Design review of an antibody Fv against an OmpR/PhoB-type domain

The target is an OmpR/PhoB-type domain-containing protein from a Gammaproteobacteria bacterium.

Target sequence: MTENAQQCSEWKDVKIDHRSRRVYCCFREIAISPREYRILELLIKNPGKVFSREEIITSVWGKKVHIGSRVIDVYVRRLRKALNSNNSCQFGIRTARSFGYSIDYIK

The site is largely helical and rich in arginine. It takes in A31 through R38, nearby S20 and R21, W61 and I67, and a helical face running from V71 to K81.

Starting Fv: VH: EVQLVESGGGLVQPGGSLRLSCAASGFTSGDYAMHWVRQAPGKGLEWVGWIYPDWGRTNYADSVKGRFTISADTSKNTAYLQMNSLRAEDTAVYYCARNDEELALLNGADYLPHYWGQGTLVTVSS VL: DIQMTQSPSSLSASVGDRVTITCRASQDINSLLAWYQQKPGKAPKLLIYSASSLQSGVPSRFSGSGSGTDFTLTISSLQPEDFATYYCQQYFSPRVTFGQGTKVEIK

Predicted structure:
Amino acid sequence: MTENAQQCSEWKDVKIDHRSRRVYCCFREIAISPREYRILELLIKNPGKVFSREEIITSVWGKKVHIGSRVIDVYVRRLRKALNSNNSCQFGIRTARSFGYSIDYIK
Amino acid sequence: EVQLVESGGGLVQPGGSLRLSCAASGFTSGDYAMHWVRQAPGKGLEWVGWIYPDWGRTNYADSVKGRFTISADTSKNTAYLQMNSLRAEDTAVYYCARNDEELALLNGADYLPHYWGQGTLVTVSS
Amino acid sequence: DIQMTQSPSSLSASVGDRVTITCRASQDINSLLAWYQQKPGKAPKLLIYSASSLQSGVPSRFSGSGSGTDFTLTISSLQPEDFATYYCQQYFSPRVTFGQGTKVEIK
């Protein structure tokens, strides 16, 4: 192996190929933006962990970016739609009201 | 200041090929989306596809998928549209357009064609 | 793909008229909708983004409203330079789509 475990990240029916920057849900490739990709990457590496909006901004945008934390809500809504485009998948981004977002099974 | 200039349009026979260029200037660095949008004579706007050059990902409308390829040369700040197996219905003015990185950051405008070039005409006829 | 349906397809109006154009999305696009103006032989010009945010340099007689699936562009007092074709466009999906256009003509 010329690469370590970070070549791919996989959780349930979601797979990220970090070299090609391709995302698959239920074996179908989905199209997302670079920032949606980075948000998904963060969440899928820590399934079930709740990230605050500020933590997501710091991880994806960087520590010195002055943006409103609610922009994360726009990206999460779009990412949810991309992940849910195939109804056979039973996973999603969960809202932990007042705390932030995580990825887990919908149930 | 911010400019997009298309070139490479012209007359081509059905089944032929043509490559369009979109040269960008006046933009800051960053990963951005470059779109191709076309407009047939007397018709509305039709999105063709986009590329994120630094990220290396593309997306295409179904009407062109498999026939058209979008690529970019980031060192020249230029995107390309390679059109193969051209058909009469591909006759259109082809625009390139680019998102605005700040609006993408602040408002989720990742896929918004914000800045537009002047267009280049492609005519597919015998 | 998300279908965008504009109404009307064309209209005739006089200088000073209030003009309203509607755009309906086939699914919820939040507020990720833009309006463009296009004059013959010219590239489209962005008027409004995020459903209601006026692009820099666009006259204040232009306004947009709506969210979800139903959106409106309003020109409060039509001017001679406003005779053009107007397009709505959603950017919620990575597969961008435009409305069919509304031609605004001199009565």

Numbering is sequential along each chain. Antibody residues are marked VH or VL, and unmarked residues belong to the target. All structures and binding outcomes here are predictions, with no experiment behind them. Each trial is compared with the parent sequence, the best design up to that point.

Trial 1 changes VH N to V at position 59, G to D at 108 and Y to T at 111, plus VL P to E at 94. VH N59 and VL P94 lie against A31, the VH G108 backbone hydrogen-bonds to R78, and VH Y111 hydrogen-bonds to E36 and the S33 backbone. The variant is predicted to underperform the parent sequence by a wide margin. No reliable pose emerges, so the cause is unclear, though the glycine may occupy a spot with no room for a side chain.

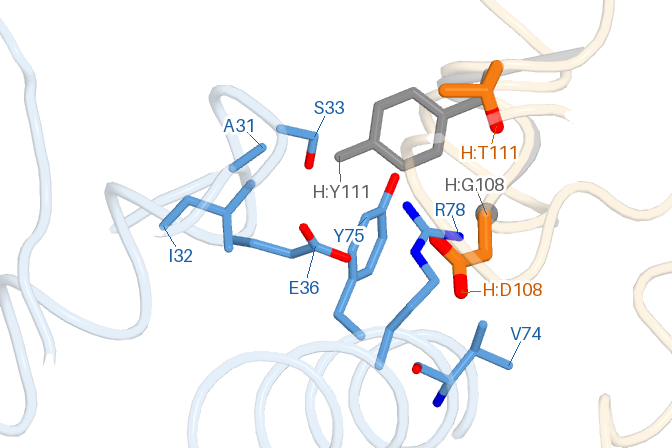
VH G to D at 108 and Y to T at 111, overlaid on the parent pose near S33, E36 and R78, with old side chains gray, new ones orange and target residues blue. Each close-up shows one of several predicted models, with close polar atoms joined by dashes; the text follows the consensus of the predictions, so the two can differ.

Trial 2 changes VH W to E at position 55 and Y to T at 111, plus VL D to E at 28 and L to W at 32. VH W55 rests on R21, P34 and Y37, VH Y111 holds S33 and E36, VL D28 pairs with R77, and VL L32 meets V74 and R78. Set against the parent sequence, its predicted binding is far inferior. The complex cannot be modelled with confidence. Even beside an arginine, glutamate may be a poor substitute for a broad aromatic ring.

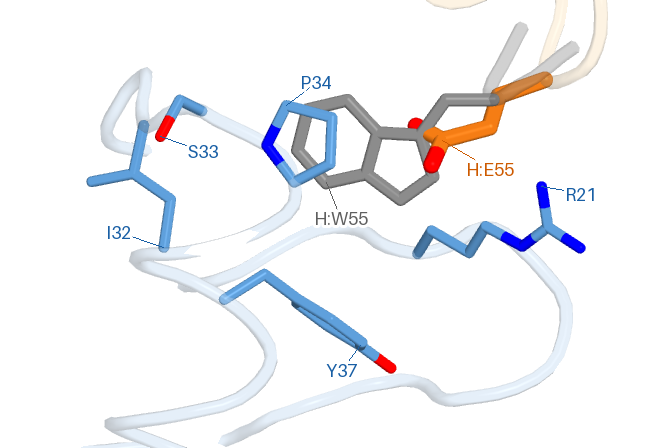
VH W to E at 55, overlaid on the parent pose near R21, P34 and Y37.

Trial 3 changes VH Y to K at position 52, W to F at 55, L to Y at 106 and D to N at 110. Both aromatics cover P34, and VH L106 contacts I67. VH D110 hydrogen-bonds to S33 and Y75 and forms a salt bridge with R78. These mutations produce much looser predicted binding and no dependable pose. Removing an acid and adding a lysine plausibly suits this basic surface badly.

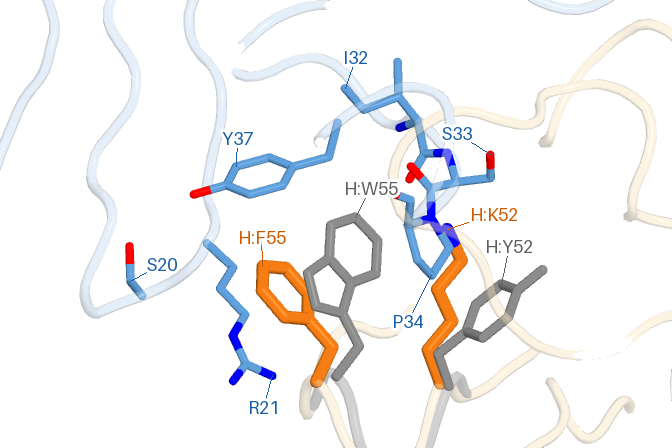
VH W to F at 55 and Y to K at 52, overlaid on the parent pose near R21, P34 and Y37.

Trial 4 changes VH D to E at position 54 and Y to K at 111, plus VL F to H at 92 and P to Q at 94. VH D54 grazes R21, VH Y111 holds S33 and E36, VL F92 lies across R77, R78 and K81, and VL P94 touches A31. The prediction: a much worse binder. Its placement is uncertain, but the lysine could be repelled by R78, and histidine offers less nonpolar surface than phenylalanine.

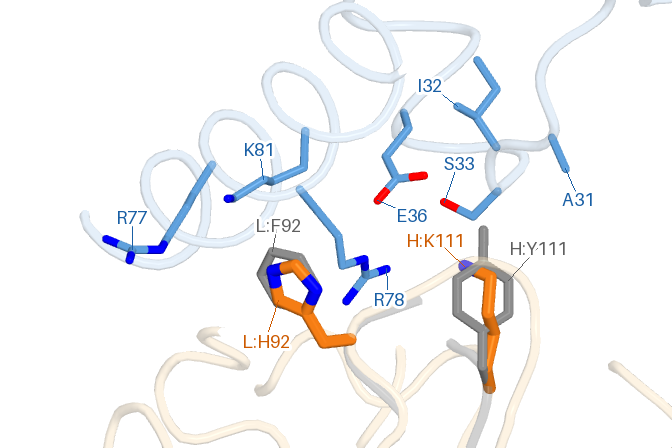
VH Y to K at 111 and VL F to H at 92, overlaid on the parent pose near E36, R78 and K81.

Trial 5 changes VH D to G at position 31 and Y to N at 111, residues that contact P34 and the S33/E36 pair respectively. Predicted binding is roughly preserved. The glycine makes no lasting contact, the asparagine only brushes S33 and R78, and the VH D110 bond to Y75 is lost. A new VL F92 backbone bond to R78 and VL P94 contact with I32 may compensate. The parent sequence stays.

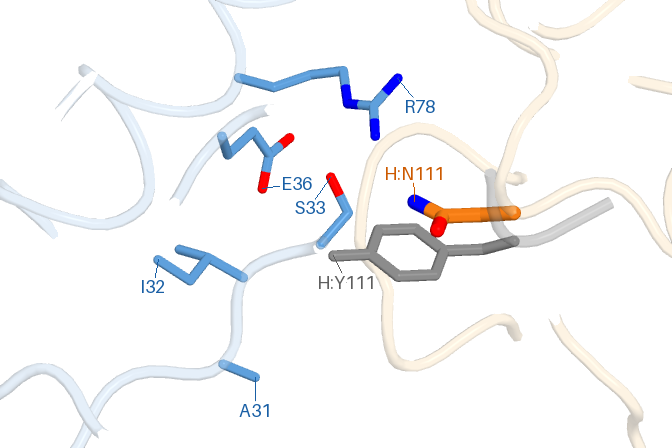
VH Y to N at 111, near S33, E36 and R78.

Trial 6 changes VH L to W at position 105, which contacts W61, and VL L to M at 32, which contacts V74 and R78. The variant is predicted to underperform the parent sequence. The tryptophan reaches R35, W61 and V65 and bonds to W61 through its backbone, and VL gains hydrogen bonds to R77 and R78. The methionine keeps only V74. With more gained than lost, the contacts do not explain the decline.

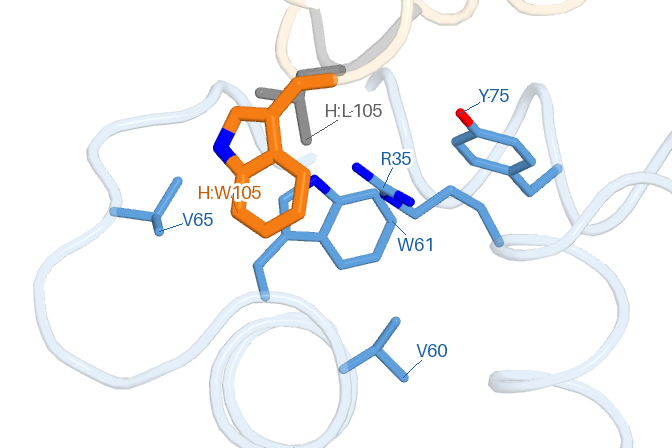
VH L to W at 105, near R35, W61 and V65.

Trial 7 changes VH D to P at position 31 and Y to N at 52, both of which rest on P34. Against the parent sequence, predicted binding is far inferior, with no trustworthy pose. Since VH position 31 tolerated glycine, the lost ring over P34 is a likely cause, although proline could also distort CDR-H1.

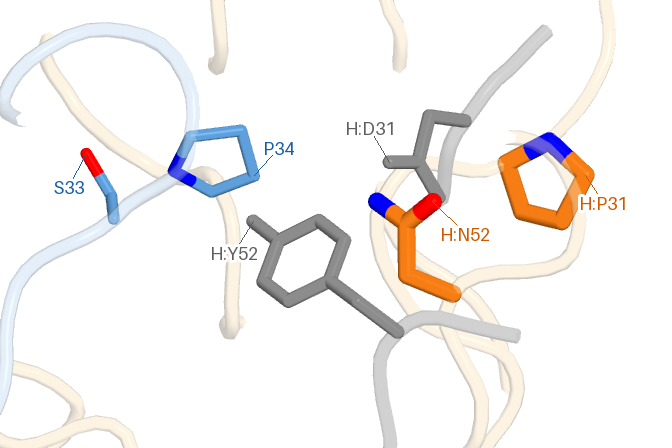
VH Y to N at 52 and D to P at 31, near S33 and P34.

Trial 8 changes VH G to R at position 108, whose backbone bonds to R78, and Y to M at 111, which holds S33 and E36. The pair produces much looser predicted binding, and the pose is unresolved. Because VH position 111 has already tolerated asparagine, suspicion falls on the arginine, which brings bulk and positive charge next to R78.

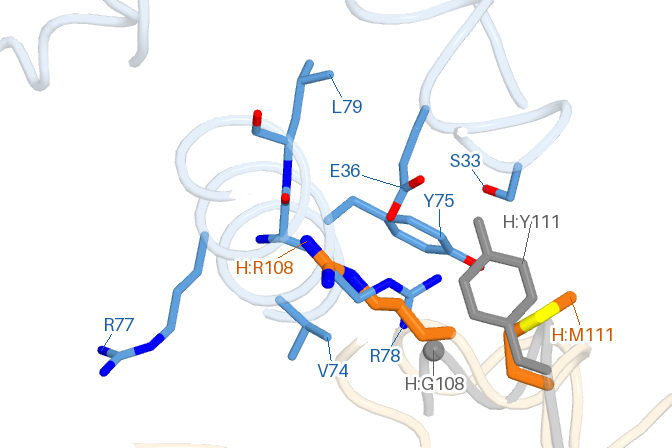
VH Y to M at 111 and G to R at 108, overlaid on the parent pose near S33, E36 and R78.

Trial 9 changes VH N to L at position 107 and VL N to S at 30, which only skim V71 and R77 respectively. The prediction: a better binder. The serine hydrogen-bonds to R77, while the leucine remains marginal at V71. VH W55 extends to R38, VH Y111 settles against E36, and the VL F92 backbone bonds to R78. A small hydroxyl may fit well beside R77, though neither mutation is tested alone. Both carry forward into the new parent sequence.

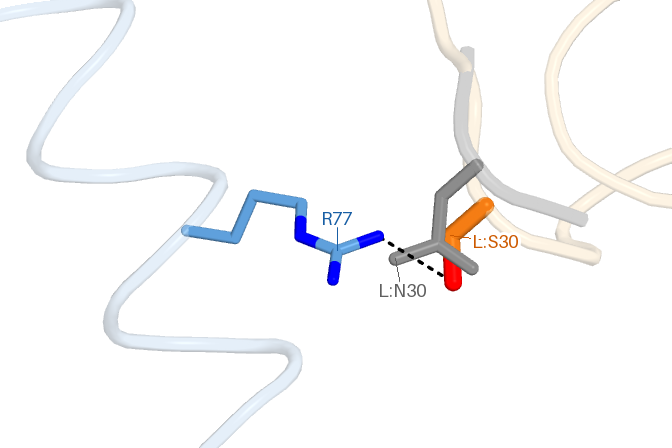
VL N to S at 30, beside R77.

Trial 10 changes VH L to V at position 106, which contacts I67, and Y to N at 111, which now lies against S33, E36 and R78. Predicted binding is diminished. The valine only grazes H66, I67 and V71, the asparagine loses the tyrosine's hydrogen bonds, and VH Y52 and VH D110 lose packing against S33. The same asparagine was tolerated in trial 5, so the cost may come from the valine or the changed background.

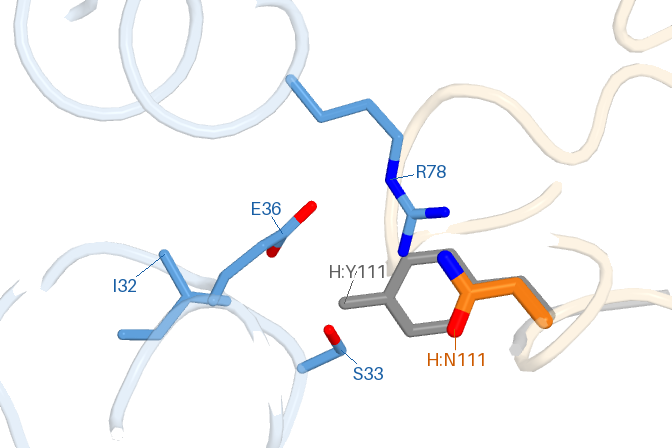
VH Y to N at 111, near S33, E36 and R78.

Trial 11 changes VH Y to W at position 52, W to E at 55, L to Y at 105 and Y to S at 111. The first two cover the surface around P34, VH L105 meets W61 and V65, and VH Y111 spans S33, E36 and R78. The variant is predicted to fall far short of the parent sequence. No convincing pose is found, perhaps because three aromatic contacts are disturbed at once.

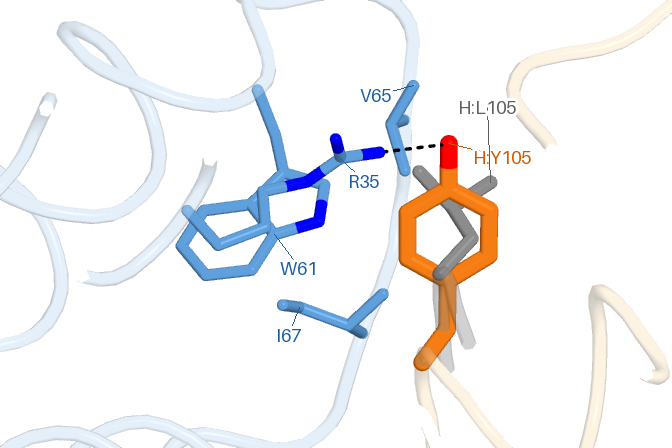
VH L to Y at 105, near R35, W61 and V65.

Trial 12 changes VH A to G at position 33, R to T at 57, N to E at 99 and A to V at 104. VH A33 and VH N99 have no stable contact, VH R57 presses against the like-charged R22, and the VH A104 backbone bonds to Y75. Set against the parent sequence, its predicted binding is superior. The threonine lightly touches S20, R21 and I32, and the glycine makes no steady contact. The valine keeps the Y75 bond and rests on R35, which the glutamate also brushes. VH D31 and VH Y32 engage R35 too, and VH W50 gains I32, while VH L105 and VH L106 loosen from W61 and I67. Less repulsion and fuller coverage of R35 probably help, but the credit cannot be divided. All four mutations join the parent sequence.

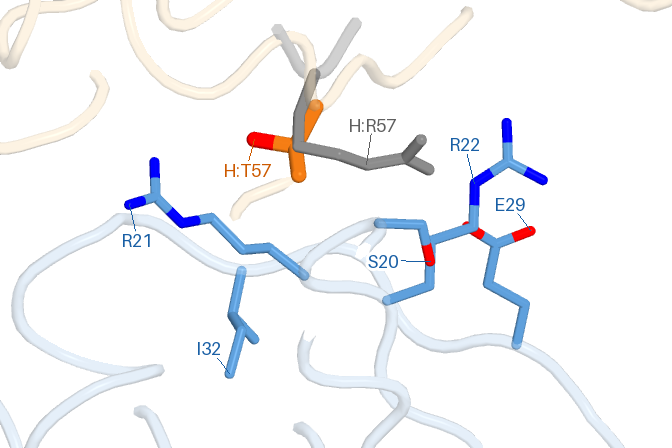
VH R to T at 57, near S20, R21, R22 and I32.

Trial 13 changes VH V to W at position 104 and D to W at 110. Both contact R35 and Y75, and the aspartate now forms salt bridges with both R35 and R78. The pair produces much looser predicted binding, without a credible pose. Two large rings likely crowd this spot while removing its central acid.

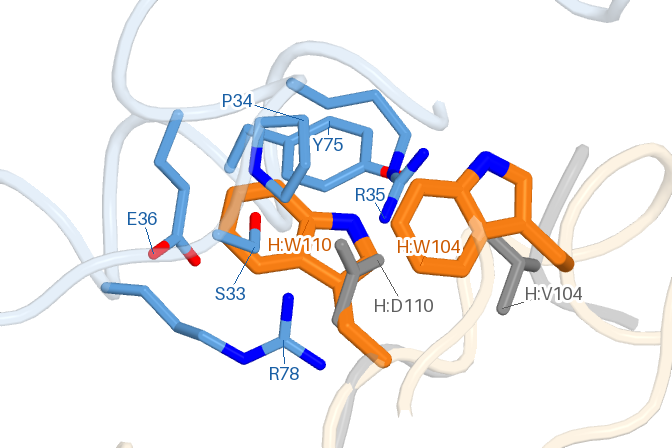
VH D to W at 110 and V to W at 104, overlaid on the parent pose near R35, Y75 and R78.

Trial 14 changes VH W to V at position 50, which covers A31 and I32, and Y to G at 52, which covers S33 and P34. The prediction: a much worse binder. The pose is undetermined, but losing both rings would leave little to cradle this stretch.

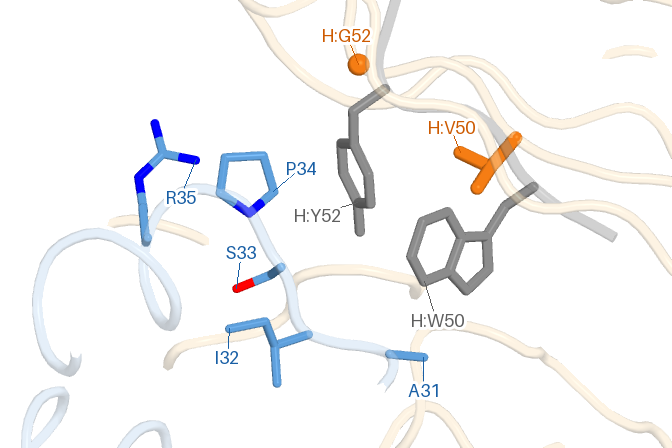
VH Y to G at 52 and W to V at 50, near A31 through R35.

Trial 15 changes VH L to E at position 105, L to A at 106 and D to I at 110, plus VL F to W at 92. The leucines now make only glancing contacts around V71, VH D110 bridges R35 and R78, and VL F92 lies on R77 and K81. Predicted binding is greatly diminished, and no firm pose results. Isoleucine cannot supply the aspartate's salt bridges or side-chain hydrogen bonds, making it the leading suspect.

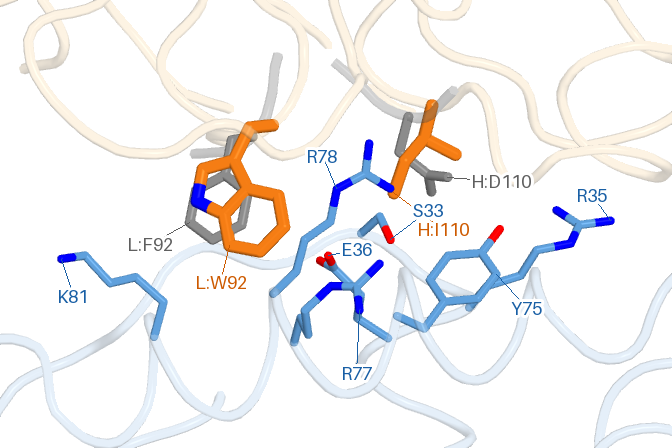
VH D to I at 110 and VL F to W at 92, near R35, R77, R78 and K81.

Trial 16 changes VH N to S at position 59, L to F at 105, L to W at 106 and Y to M at 111. VH N59 contacts A31, the leucines skim the patch around V71, and VH Y111 holds S33, E36 and R78. The variant is predicted to underperform the parent sequence. The phenylalanine reaches W61 and V65 and the tryptophan I67, but the serine hardly meets A31. The methionine rests on I32 and S33 without hydrogen bonds, and the VL D28 salt bridge to R77 disappears. The polar losses may outweigh the added packing.

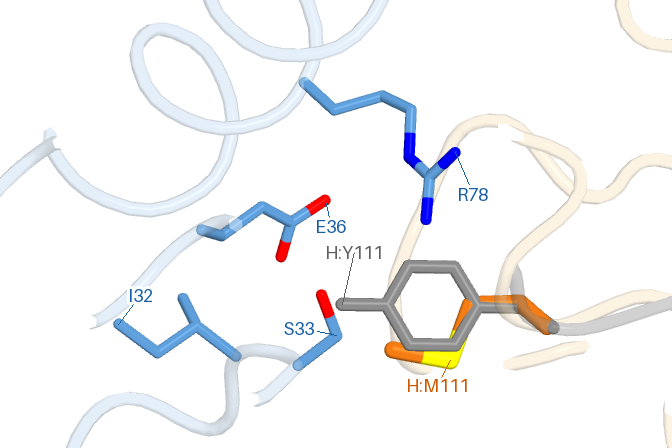
VH Y to M at 111, near I32, S33 and E36.

The best design is the trial 12 variant, which includes the trial 9 mutations. It is predicted to bind far better than the starting Fv, with moderate confidence in the modelled interface.

Final Fv: VH: EVQLVESGGGLVQPGGSLRLSCAASGFTSGDYGMHWVRQAPGKGLEWVGWIYPDWGTTNYADSVKGRFTISADTSKNTAYLQMNSLRAEDTAVYYCAREDEELVLLLGADYLPHYWGQGTLVTVSS VL: DIQMTQSPSSLSASVGDRVTITCRASQDISSLLAWYQQKPGKAPKLLIYSASSLQSGVPSRFSGSGSGTDFTLTISSLQPEDFATYYCQQYFSPRVTFGQGTKVEIK

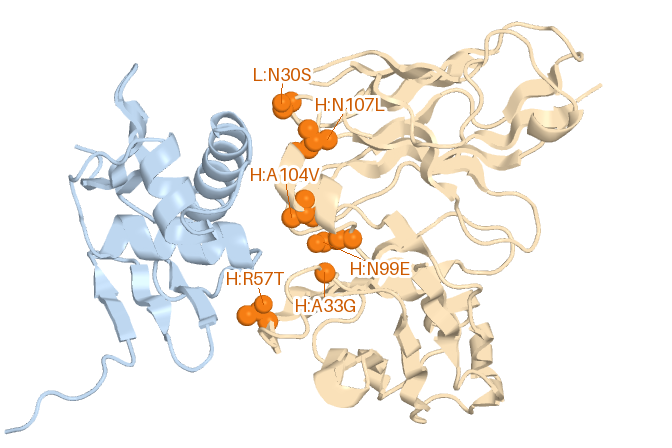
The whole final complex, with the target pale blue, the Fv pale orange and side chains that differ from the start as orange spheres.

The predictions favor an acid at VH 110, between R35 and R78, and aromatic cover for A31 through R38 from VH W50, VH Y52 and VH W55. They favor glycine at VH 108 beside R78 and a modest hydrophobic residue at VH 104 against R35. Tyrosine at VH 111 bonds to S33 and E36, though asparagine is tolerated in one background. Along the helix, VL D28 supplies an acid for R77, VL L32 covers V74, and VL F92 lies on R77 and K81. Small hydroxyl residues at VH 57 and VL 30 accompany the predicted gains.

The predictions disfavor added positive charge near the target's arginines, loss of the VH 110 acid, and removal of the rings around P34. Larger aromatics at VH 105 and 106 can add contacts around W61 and I67, but no variant carrying them improves predicted binding. Because every trial combines mutations, these preferences for individual positions remain inferences.